A binder for this site on an mRNA interferase from Bacteria candidate phyla faces a mixed chemical problem. The surface presents aromatic and aliphatic side chains, which favor burial, close beside charged groups and backbone atoms, which need polar partners if water is taken from them. Here a helical minibinder of 93 residues is edited against that surface. Every structure and every judgment about binding below comes from prediction, and none from measurement.

The target sequence is: MTSSQPRRGEVWLVHIPGERKQRPCVILSADWLNRFARDVMAVPITTVARGAFPTRVELPAGEGGLKEQSWVKCDQVTTIEEGHLGRAPLGQLSLEKLAEIESAVRKALDL

The starting binder is: GDDDLLERFFREVEREFERLVRAGKLTARLRRKFRRTMRRAKRRARAVKRRGGSDEDAMRAGYRVMRRAFSNHPGQLLFHLIYTRALAAVLMQ

The two are predicted to dock like this:
């Protein structure tokens, strides 16, 4: 029996309300908050290059179980109910990349 | 009073909100939306408690009112900052 509890730093396929297709997102909220809220704060990931966006963090191919080079859109943190997450994570981001994402989110909040 | 976890949580939310107001992080429009929605969230949370729910169930119910009100809204991250800090203050010590 496996738990499908999302953990901070994992990459999951997610159905974002209002969007047609699932997309990968990285879980940013703490494990205790995820358990309490029964949802997660997640940051969407795209393969569409948009040049130098100060709040985007580049992920090399293979990072977090993603096959292609991607970008984390750190100004678009959103809340996703756990029922909209896929069955299992695609992978886990490195601590270095998670730290970059944290920094970019703080910049987006002017913290 | 002080032993009531739900009311301690609301005090911490107000404290964090006021901190951001003093720091100039909230527009007048966002402050009004936050206060209005917070009143609604408190009513929902207290109703859960009156029906025999736990403090945690009540806090979750209030959180969901706020989350819905701030979905796809410019203040979404500030709402999350305030609420997660307040939750940590009462749940994590």
């Amino acid at each position: 029996m496996t738990s499908s509890q999302p953990r901070r730093g994992e990459v999951w396929l997610v159905h974002i309300p209002g969007e047609r297709k699932q997309r990968p997102c990285v879980i940013l909220s703490a494990d205790w908050l995820n358990r309490f809220a029964r949802d997660v704060m997640a940051v969407p990931i795209t393969t569409v290059a948009r040049g130098a966006f100060p709040t985007r963090v580049e992920l090399p191919a293979g990072e977090g179980g993603l096959k292609e080079q991607s970008w984390v859109k750190c100004d678009q943190v959103t809340t996703i109910e756990e029922g909209h997450l896929g069955r299992a994570p695609l992978g886990q981001l490195s601590l270095e990349k998670l730290a970059e994402i944290e920094s970019a989110v703080r910049k987006a909040l002017d913290l | 009073g002080d032993d009531d976890l739900l009311e301690r949580f609301f005090r911490e939310v107000e404290r964090e909100f006021e901190r951001l107001v003093r720091a100039g992080k909230l527009t007048a429009r966002l402050r009004r939306k936050f206060r209005r929605t917070m009143r609604r969230a408190k009513r929902r949370a207290r109703a859960v408690k009156r029906r025999g729910g736990s403090d945690e169930d009540a806090m979750r119910a209030g959180y969901r009112v706020m989350r819905r009100a701030f979905s796809n809204h410019p203040g979404q991250l500030l709402f999350h900052l305030i609420y997660t800090r307040a939750l940590a203050a009462v749940l994590m010590q």

In the starting model, the binder's third helix runs past target Phe36, Ala37 and Asp39. Its fourth helix reaches from target Val77 and Leu109 to target Trp32, Leu33 and Phe36, and a binder loop approaches target Asp110. Each variant is made from, and compared with, the parent sequence, meaning the best design up to that point. Edits always refer to the binder.

Lys25Glu + Leu77Val + Leu81Pro is predicted to weaken binding to the target. In the parent, loop residue Lys25 forms a salt bridge with target Asp110 and a hydrogen bond to its backbone. On the fourth helix, binder Leu77 rests against target Val77 and Leu109, while binder Leu81 grazes target Leu111. The variant cannot be placed reliably, so its contacts are unknown. Each edit is a plausible liability: glutamate brings like charges together, valine shortens a nonpolar contact, and proline disrupts helical hydrogen bonding. The parent is kept.

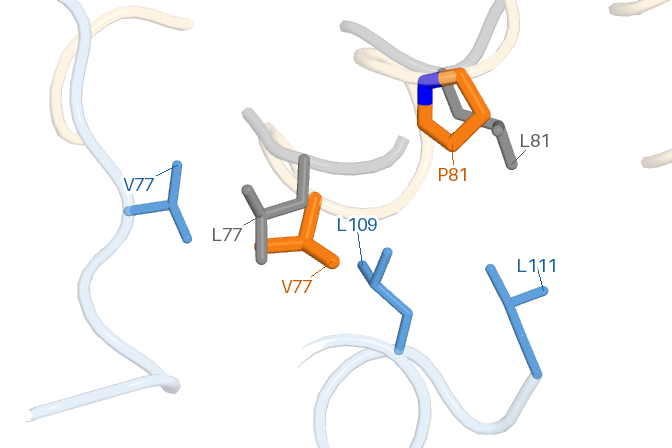
Leu77Val and Leu81Pro near target Val77, Leu109 and Leu111, with the variant overlaid on the earlier pose, old side chains in gray, new ones in orange and target residues in blue. Throughout, dashed lines are the polar contacts of just the one model drawn; only those that persist from model to model count as bonds in the text.

Arg60Leu + Leu91Met likely disfavors complex formation, and is set aside. Both positions address target Phe36: binder Arg60, on the third helix, hydrogen bonds to its backbone, and binder Leu91, on the fourth, lies against it. No dependable binding geometry emerges for the variant. Leucine would relieve the closeness of Arg60 to the like-charged target Arg38, but its side chain cannot donate a hydrogen bond. That loss may matter, although the more flexible methionine could also contribute.

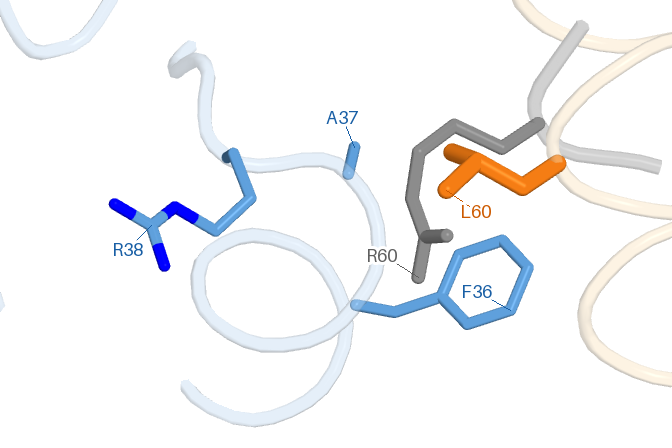
Arg60Leu beside target Phe36, Ala37 and Arg38.

Arg67Tyr + Leu78Met leaves the predicted hold on the target looser than that of the parent, which stands. Binder Arg67 extends from the third helix to touch target Thr79 and form salt bridges with target Asp39 and Glu81. Binder Leu78, on the fourth helix, only brushes target Leu109. The variant's position is uncertain, but a neutral tyrosine cannot supply the charge pairing of arginine, which offers one explanation.

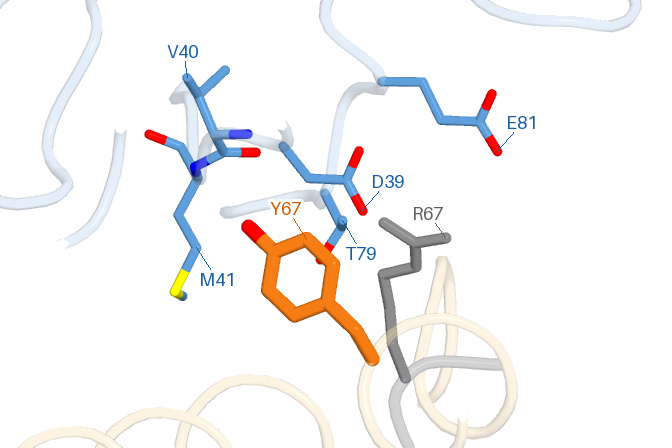
Arg67Tyr with target Asp39, Val40, Met41, Thr79 and Glu81.

Ala88Glu + Met92Leu strengthens predicted binding, and the variant becomes the parent sequence. Both positions lie near the end of the fourth helix and contact target Trp32 before and after the edits. Leucine offers a less flexible nonpolar surface than methionine, and glutamate can lay its methylene groups along an indole ring while its charge stays in water. These are possibilities only, since the unchanged contacts neither explain the gain nor assign it to one edit.

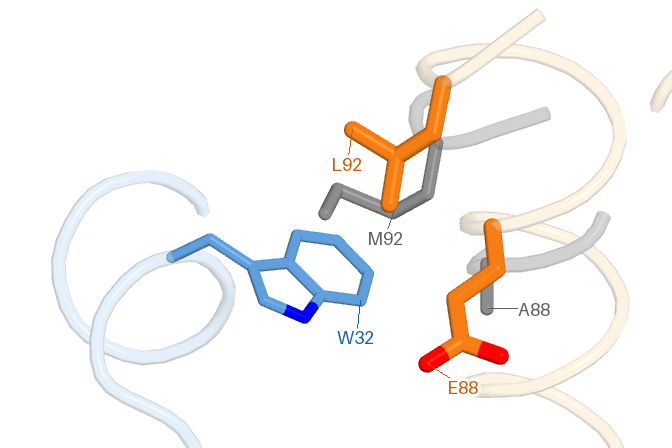
Ala88Glu and Met92Leu around target Trp32.

Gly62Phe + Thr84Ile likely disfavors complex formation to a large degree. Binder Gly62, in the third helix, has no persistent contact with the target, and binder Thr84, in the fourth, lightly touches target Trp32 and Leu33. The variant yields no trustworthy arrangement. Both edits add bulk, so crowding is a reasonable suspicion, whether within the binder at position 62 or at the interface at position 84. Neither is carried forward.

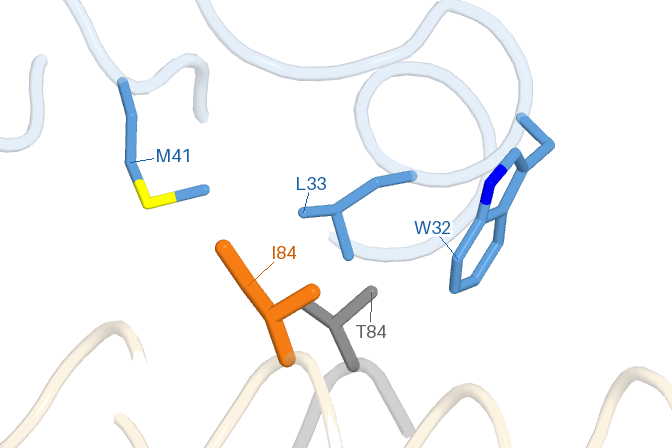
Thr84Ile near target Trp32, Leu33 and Met41.

Tyr63Lys + Phe70Asp leaves the modelled hold on the target about as it was. On the binder's third helix, Tyr63 lies against target Phe36 and Ala37. Lysine keeps the Ala37 contact, gives up Phe36 and forms a salt bridge with target Asp39. Binder position 70, in a loop, makes no lasting target contact as either residue. Aromatic packing may have been traded for an ion pair of similar worth, and the parent remains.

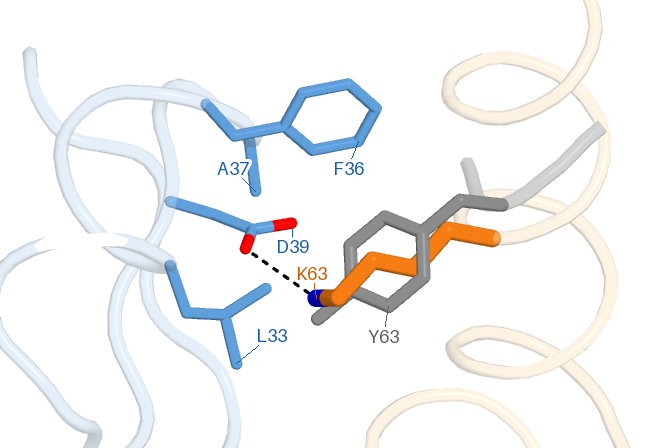
Tyr63Lys among target Leu33, Phe36, Ala37 and Asp39.

Arg60Leu + Thr84Ile + Glu88Thr greatly weakens binding in the prediction, and is discarded. The edits remove binder Arg60's hydrogen bond to the target Phe36 backbone, enlarge the residue next to target Leu33, and shorten one that meets target Trp32. No reliable model of the complex results. Arg60Leu and Thr84Ile have each appeared in an unfavorable variant already, which casts suspicion on both without isolating either.

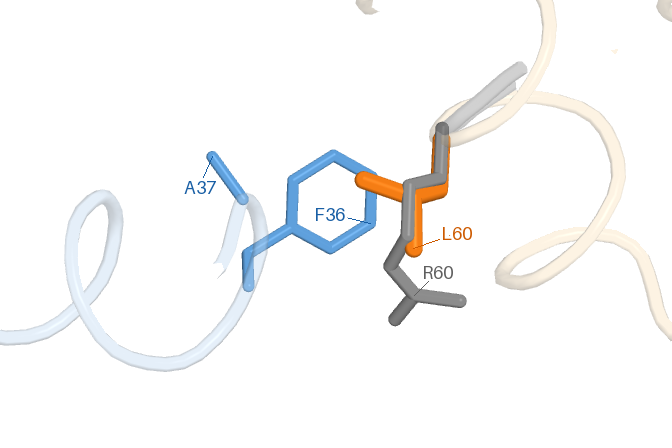
Arg60Leu next to target Phe36 and Ala37.

Phe70Asp + Pro74Arg + His80Gln likely favors complex formation by a wide margin, and all three edits enter the parent sequence. Near the start of the fourth helix, binder Pro74 only skims target Leu109, whereas arginine lies against that residue and hydrogen bonds to its backbone. Binder His80 contacts target Met41, and the glutamine replacing it instead hydrogen bonds to target Thr79. Binder Asp70 stays clear of the target.

Elsewhere, binder His73 gains a hydrogen bond to the backbone of target Val77, while binder Arg85 comes near the like-charged target Arg106. The new hydrogen bonds plausibly fix this part of the helix in place, though the credit belongs to the edits as a group.

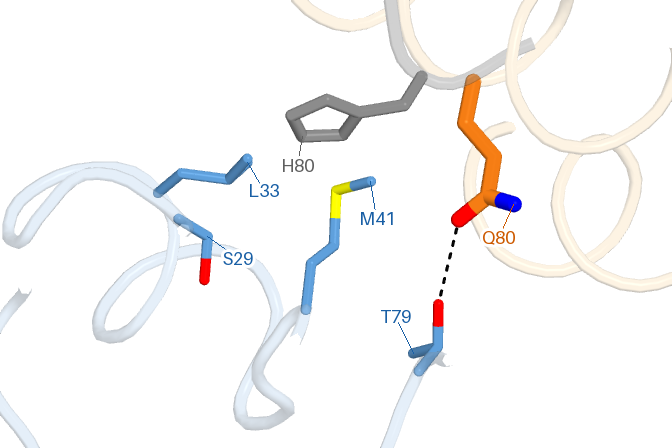
His80Gln with target Ser29, Leu33, Met41 and Thr79.

Tyr63Lys, now alone, makes the predicted hold on the target tighter, and is adopted. As before, lysine retains the contact with target Ala37 and adds a salt bridge to target Asp39. Binder Arg67 gives up Asp39 but keeps target Glu81, so each acid now has its own basic partner. Binder Arg60 also gains contact with target Ala37, and binder Thr84 loses target Trp32.

The same lysine brought no net gain earlier, also in the presence of Asp70, so its value seems to depend on Arg74, Gln80 or both. In this parent the tyrosine had already lost its contact with target Phe36, perhaps leaving less to sacrifice.

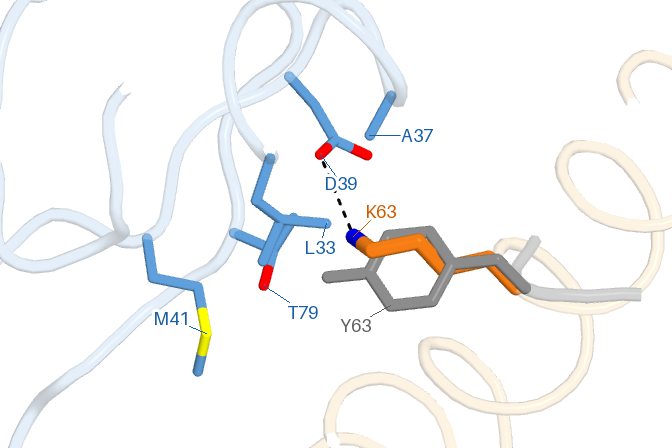
Tyr63Lys with target Leu33, Ala37, Asp39, Met41 and Thr79.

Arg60Gln + Leu91Tyr is expected to weaken binding sharply, and the parent is retained. Both edited residues again border target Phe36, and the variant finds no well-defined placement. Glutamine can donate a hydrogen bond but may lack the reach of arginine, while tyrosine may be too large for the space that leucine fills. Either could account for the result.

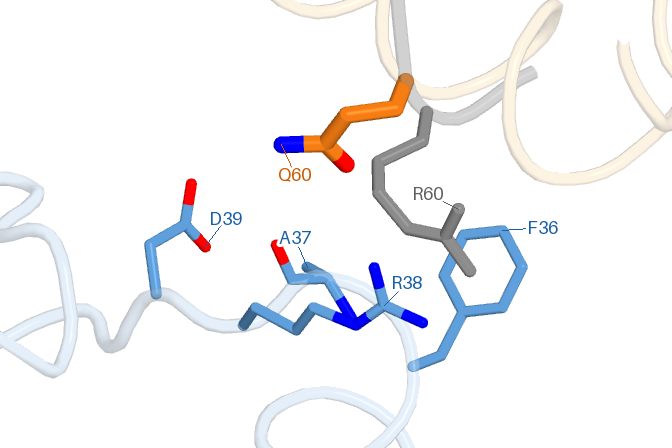
Arg60Gln near target Phe36, Ala37, Arg38 and Asp39, with the variant superimposed on the earlier pose.

Leu87Asp likely disfavors complex formation strongly, and is rejected. Binder Leu87, on the fourth helix, nestles against both target Trp32 and Phe36. With aspartate there, the prediction no longer settles on a credible complex. Because this is a single edit, the cause can be assigned to the position. A short carboxylate presumably loses the nonpolar packing and is costly to strip of water beside two aromatic rings.

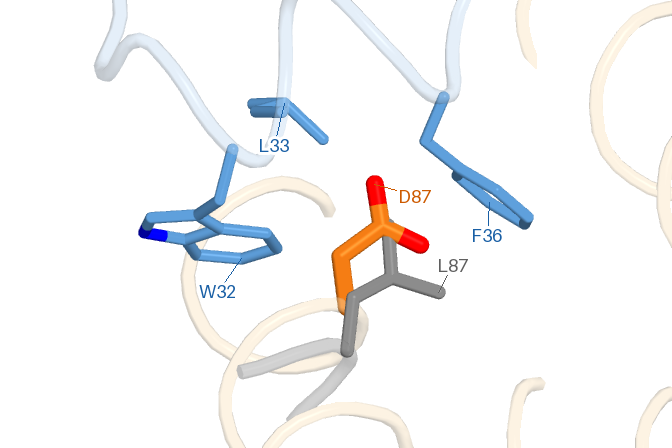
Leu87Asp facing target Trp32, Leu33 and Phe36.

Lys25Arg + Lys63Tyr + Arg74Pro leaves the computed hold much looser than the parent's, and is not kept. The binder shifts on the target. Binder position 25 exchanges contact with target Leu111 for a hydrogen bond to the target Asp110 backbone. Binder Tyr63 touches target Leu33, Phe36 and Ala37 but cannot form the lysine's salt bridge, and binder Pro74 loses the hydrogen bond to target Leu109.

Binder Arg64 and Arg67 now pair with target Asp39, but Arg67 leaves target Glu81, and binder His73 loses its bond to target Val77. The new contacts evidently do not compensate for those surrendered.

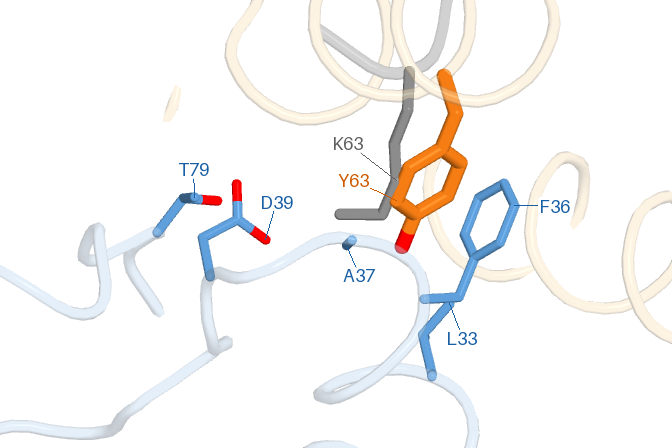
Lys63Tyr beside target Leu33, Phe36, Ala37, Asp39 and Thr79.

Arg74Glu + Leu77His is predicted to weaken binding greatly, so the parent stands. Glutamate, which cannot donate a side-chain hydrogen bond to a backbone carbonyl, makes no sustained target contact. The more polar histidine keeps target Val77 but loses target Leu109, so both edited positions let go of that leucine. Binder His73's bond to target Val77 and binder Leu78's contact with target Leu111 also disappear. Salt bridges gained from binder Lys25 to target Asp110 and from binder Arg67 to target Asp39 appear insufficient to offset this.

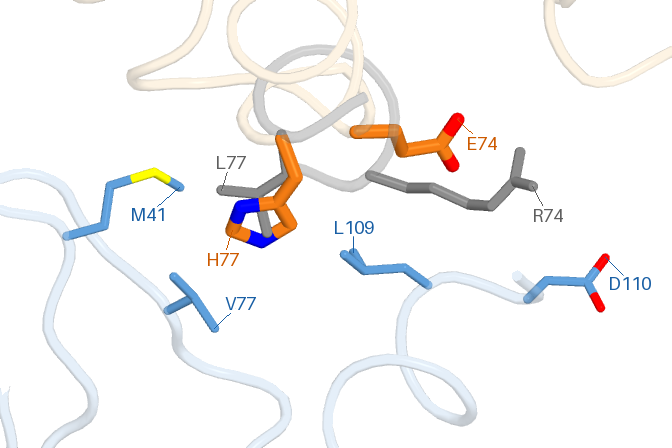
Arg74Glu and Leu77His with target Met41, Val77, Leu109 and Asp110.

Lys25Arg + Arg74Pro likely disfavors complex formation heavily, and is dropped. Binder Arg25 hydrogen bonds to the backbone of target Leu109 and Asp110, while binder Pro74 has no stable contact. Binder His73 and Leu78 again lose target Val77 and Leu111, respectively. Binder Lys63 is present this time, so its removal is not needed for a large decline. Every variant that replaces Arg74 also loses the His73 bond, suggesting that the arginine steadies its neighbor in a way that a bond from the loop cannot.

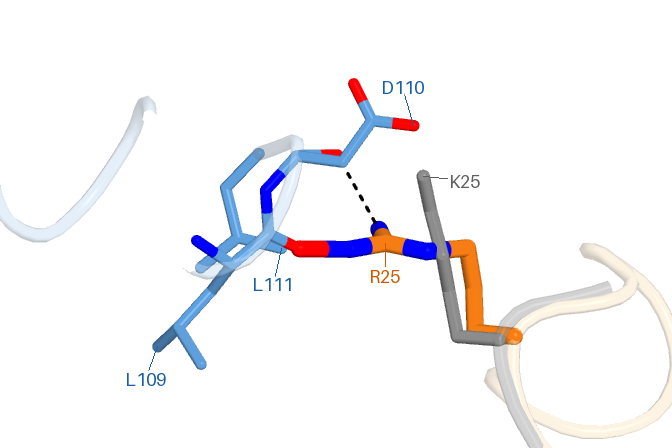
Lys25Arg near target Leu109, Asp110 and Leu111, with the earlier binder overlaid on the new pose.

Lys25Met + Leu81Met + Leu92Ile makes the predicted hold far looser, and the parent is unchanged. Binder Met25 still meets target Leu111, binder Met81 still grazes it, and binder Ile92 still lies against target Trp32. Elsewhere, binder Leu78 loses target Leu111 and binder Arg67 regains target Asp39. Such modest changes do not explain so large a decline. Loss of the lysine's charge near target Asp110, or the lower helix propensity of isoleucine, may play a part.

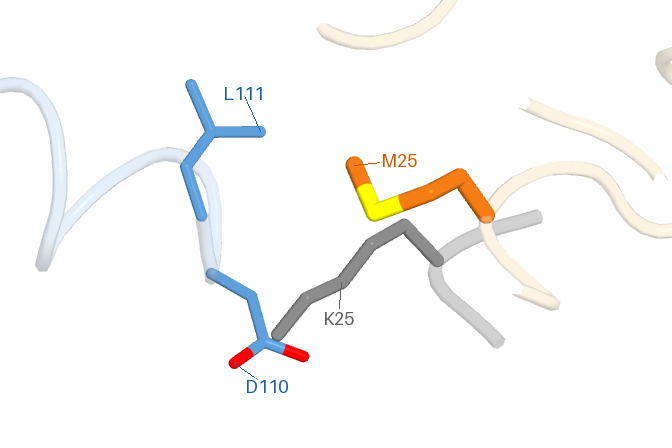
Lys25Met alongside target Asp110 and Leu111.

Arg67Tyr + Leu77Met weakens binding in the model, and is not carried forward. Binder Tyr67 keeps the contact with target Thr79, but a hydrogen bond replaces the salt bridge to target Glu81. Binder Met77 retains target Val77 and Leu109 and also reaches target Asp75. Nearby, binder Leu78 moves from target Leu111 to Leu109, and binder His73 and Gln80 lose their hydrogen bonds to target Val77 and Thr79. The added packing seems a poor exchange for these polar interactions.

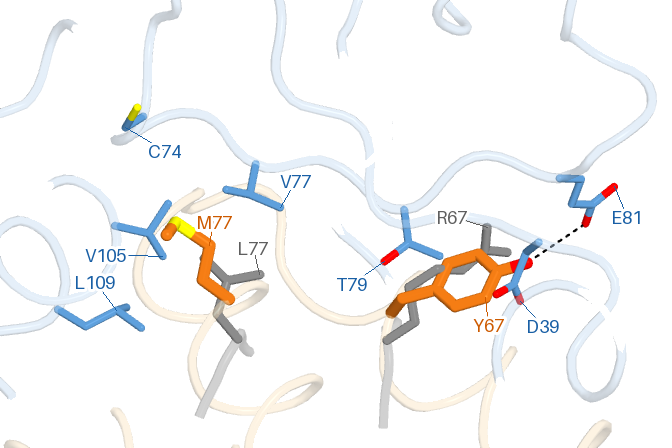
Arg67Tyr and Leu77Met with target Asp39, Cys74, Val77, Thr79, Glu81, Val105 and Leu109.

The best design overall is therefore the starting binder with Tyr63Lys + Phe70Asp + Pro74Arg + His80Gln + Ala88Glu + Met92Leu. It is predicted to bind far better than the start, and its interface is modelled with confidence.

Its sequence is: GDDDLLERFFREVEREFERLVRAGKLTARLRRKFRRTMRRAKRRARAVKRRGGSDEDAMRAGKRVMRRADSNHRGQLLFQLIYTRALEAVLLQ

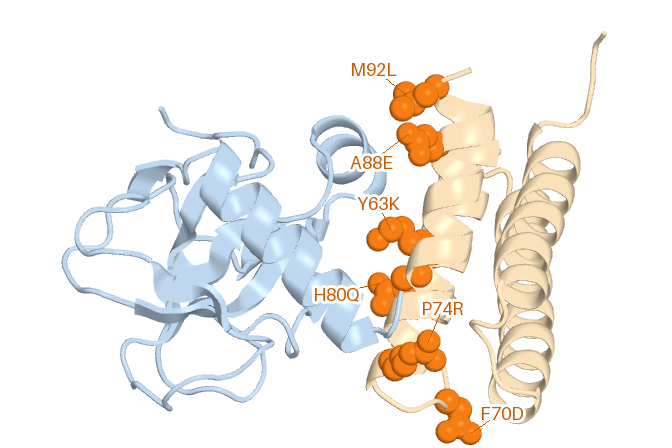
The whole final complex, with the target in pale blue, the binder in pale orange and side chains that differ from the start as orange spheres.

For this target, the predictions favor nonpolar packing secured by well-placed polar groups. Target Trp32 and Phe36 are best served by leucines at binder positions 87, 91 and 92, with Glu88 alongside and the small Thr84 against target Leu33. Binder Leu77 and Leu78 cover target Val77, Leu109 and Leu111, assisted by binder Lys25. Long basic side chains are favored at binder positions 63 and 67, facing target Asp39 and Glu81. Hydrogen bonds from binder Arg60, His73 and Arg74 to the target backbone, and from binder Gln80 to target Thr79, complete the interface.

The clearest thing to avoid is an acidic residue at binder position 87. The predictions also argue against replacing Arg60, Arg67, Arg74 or Leu77, and against enlarging Thr84, although those lessons rest on edits made in combination.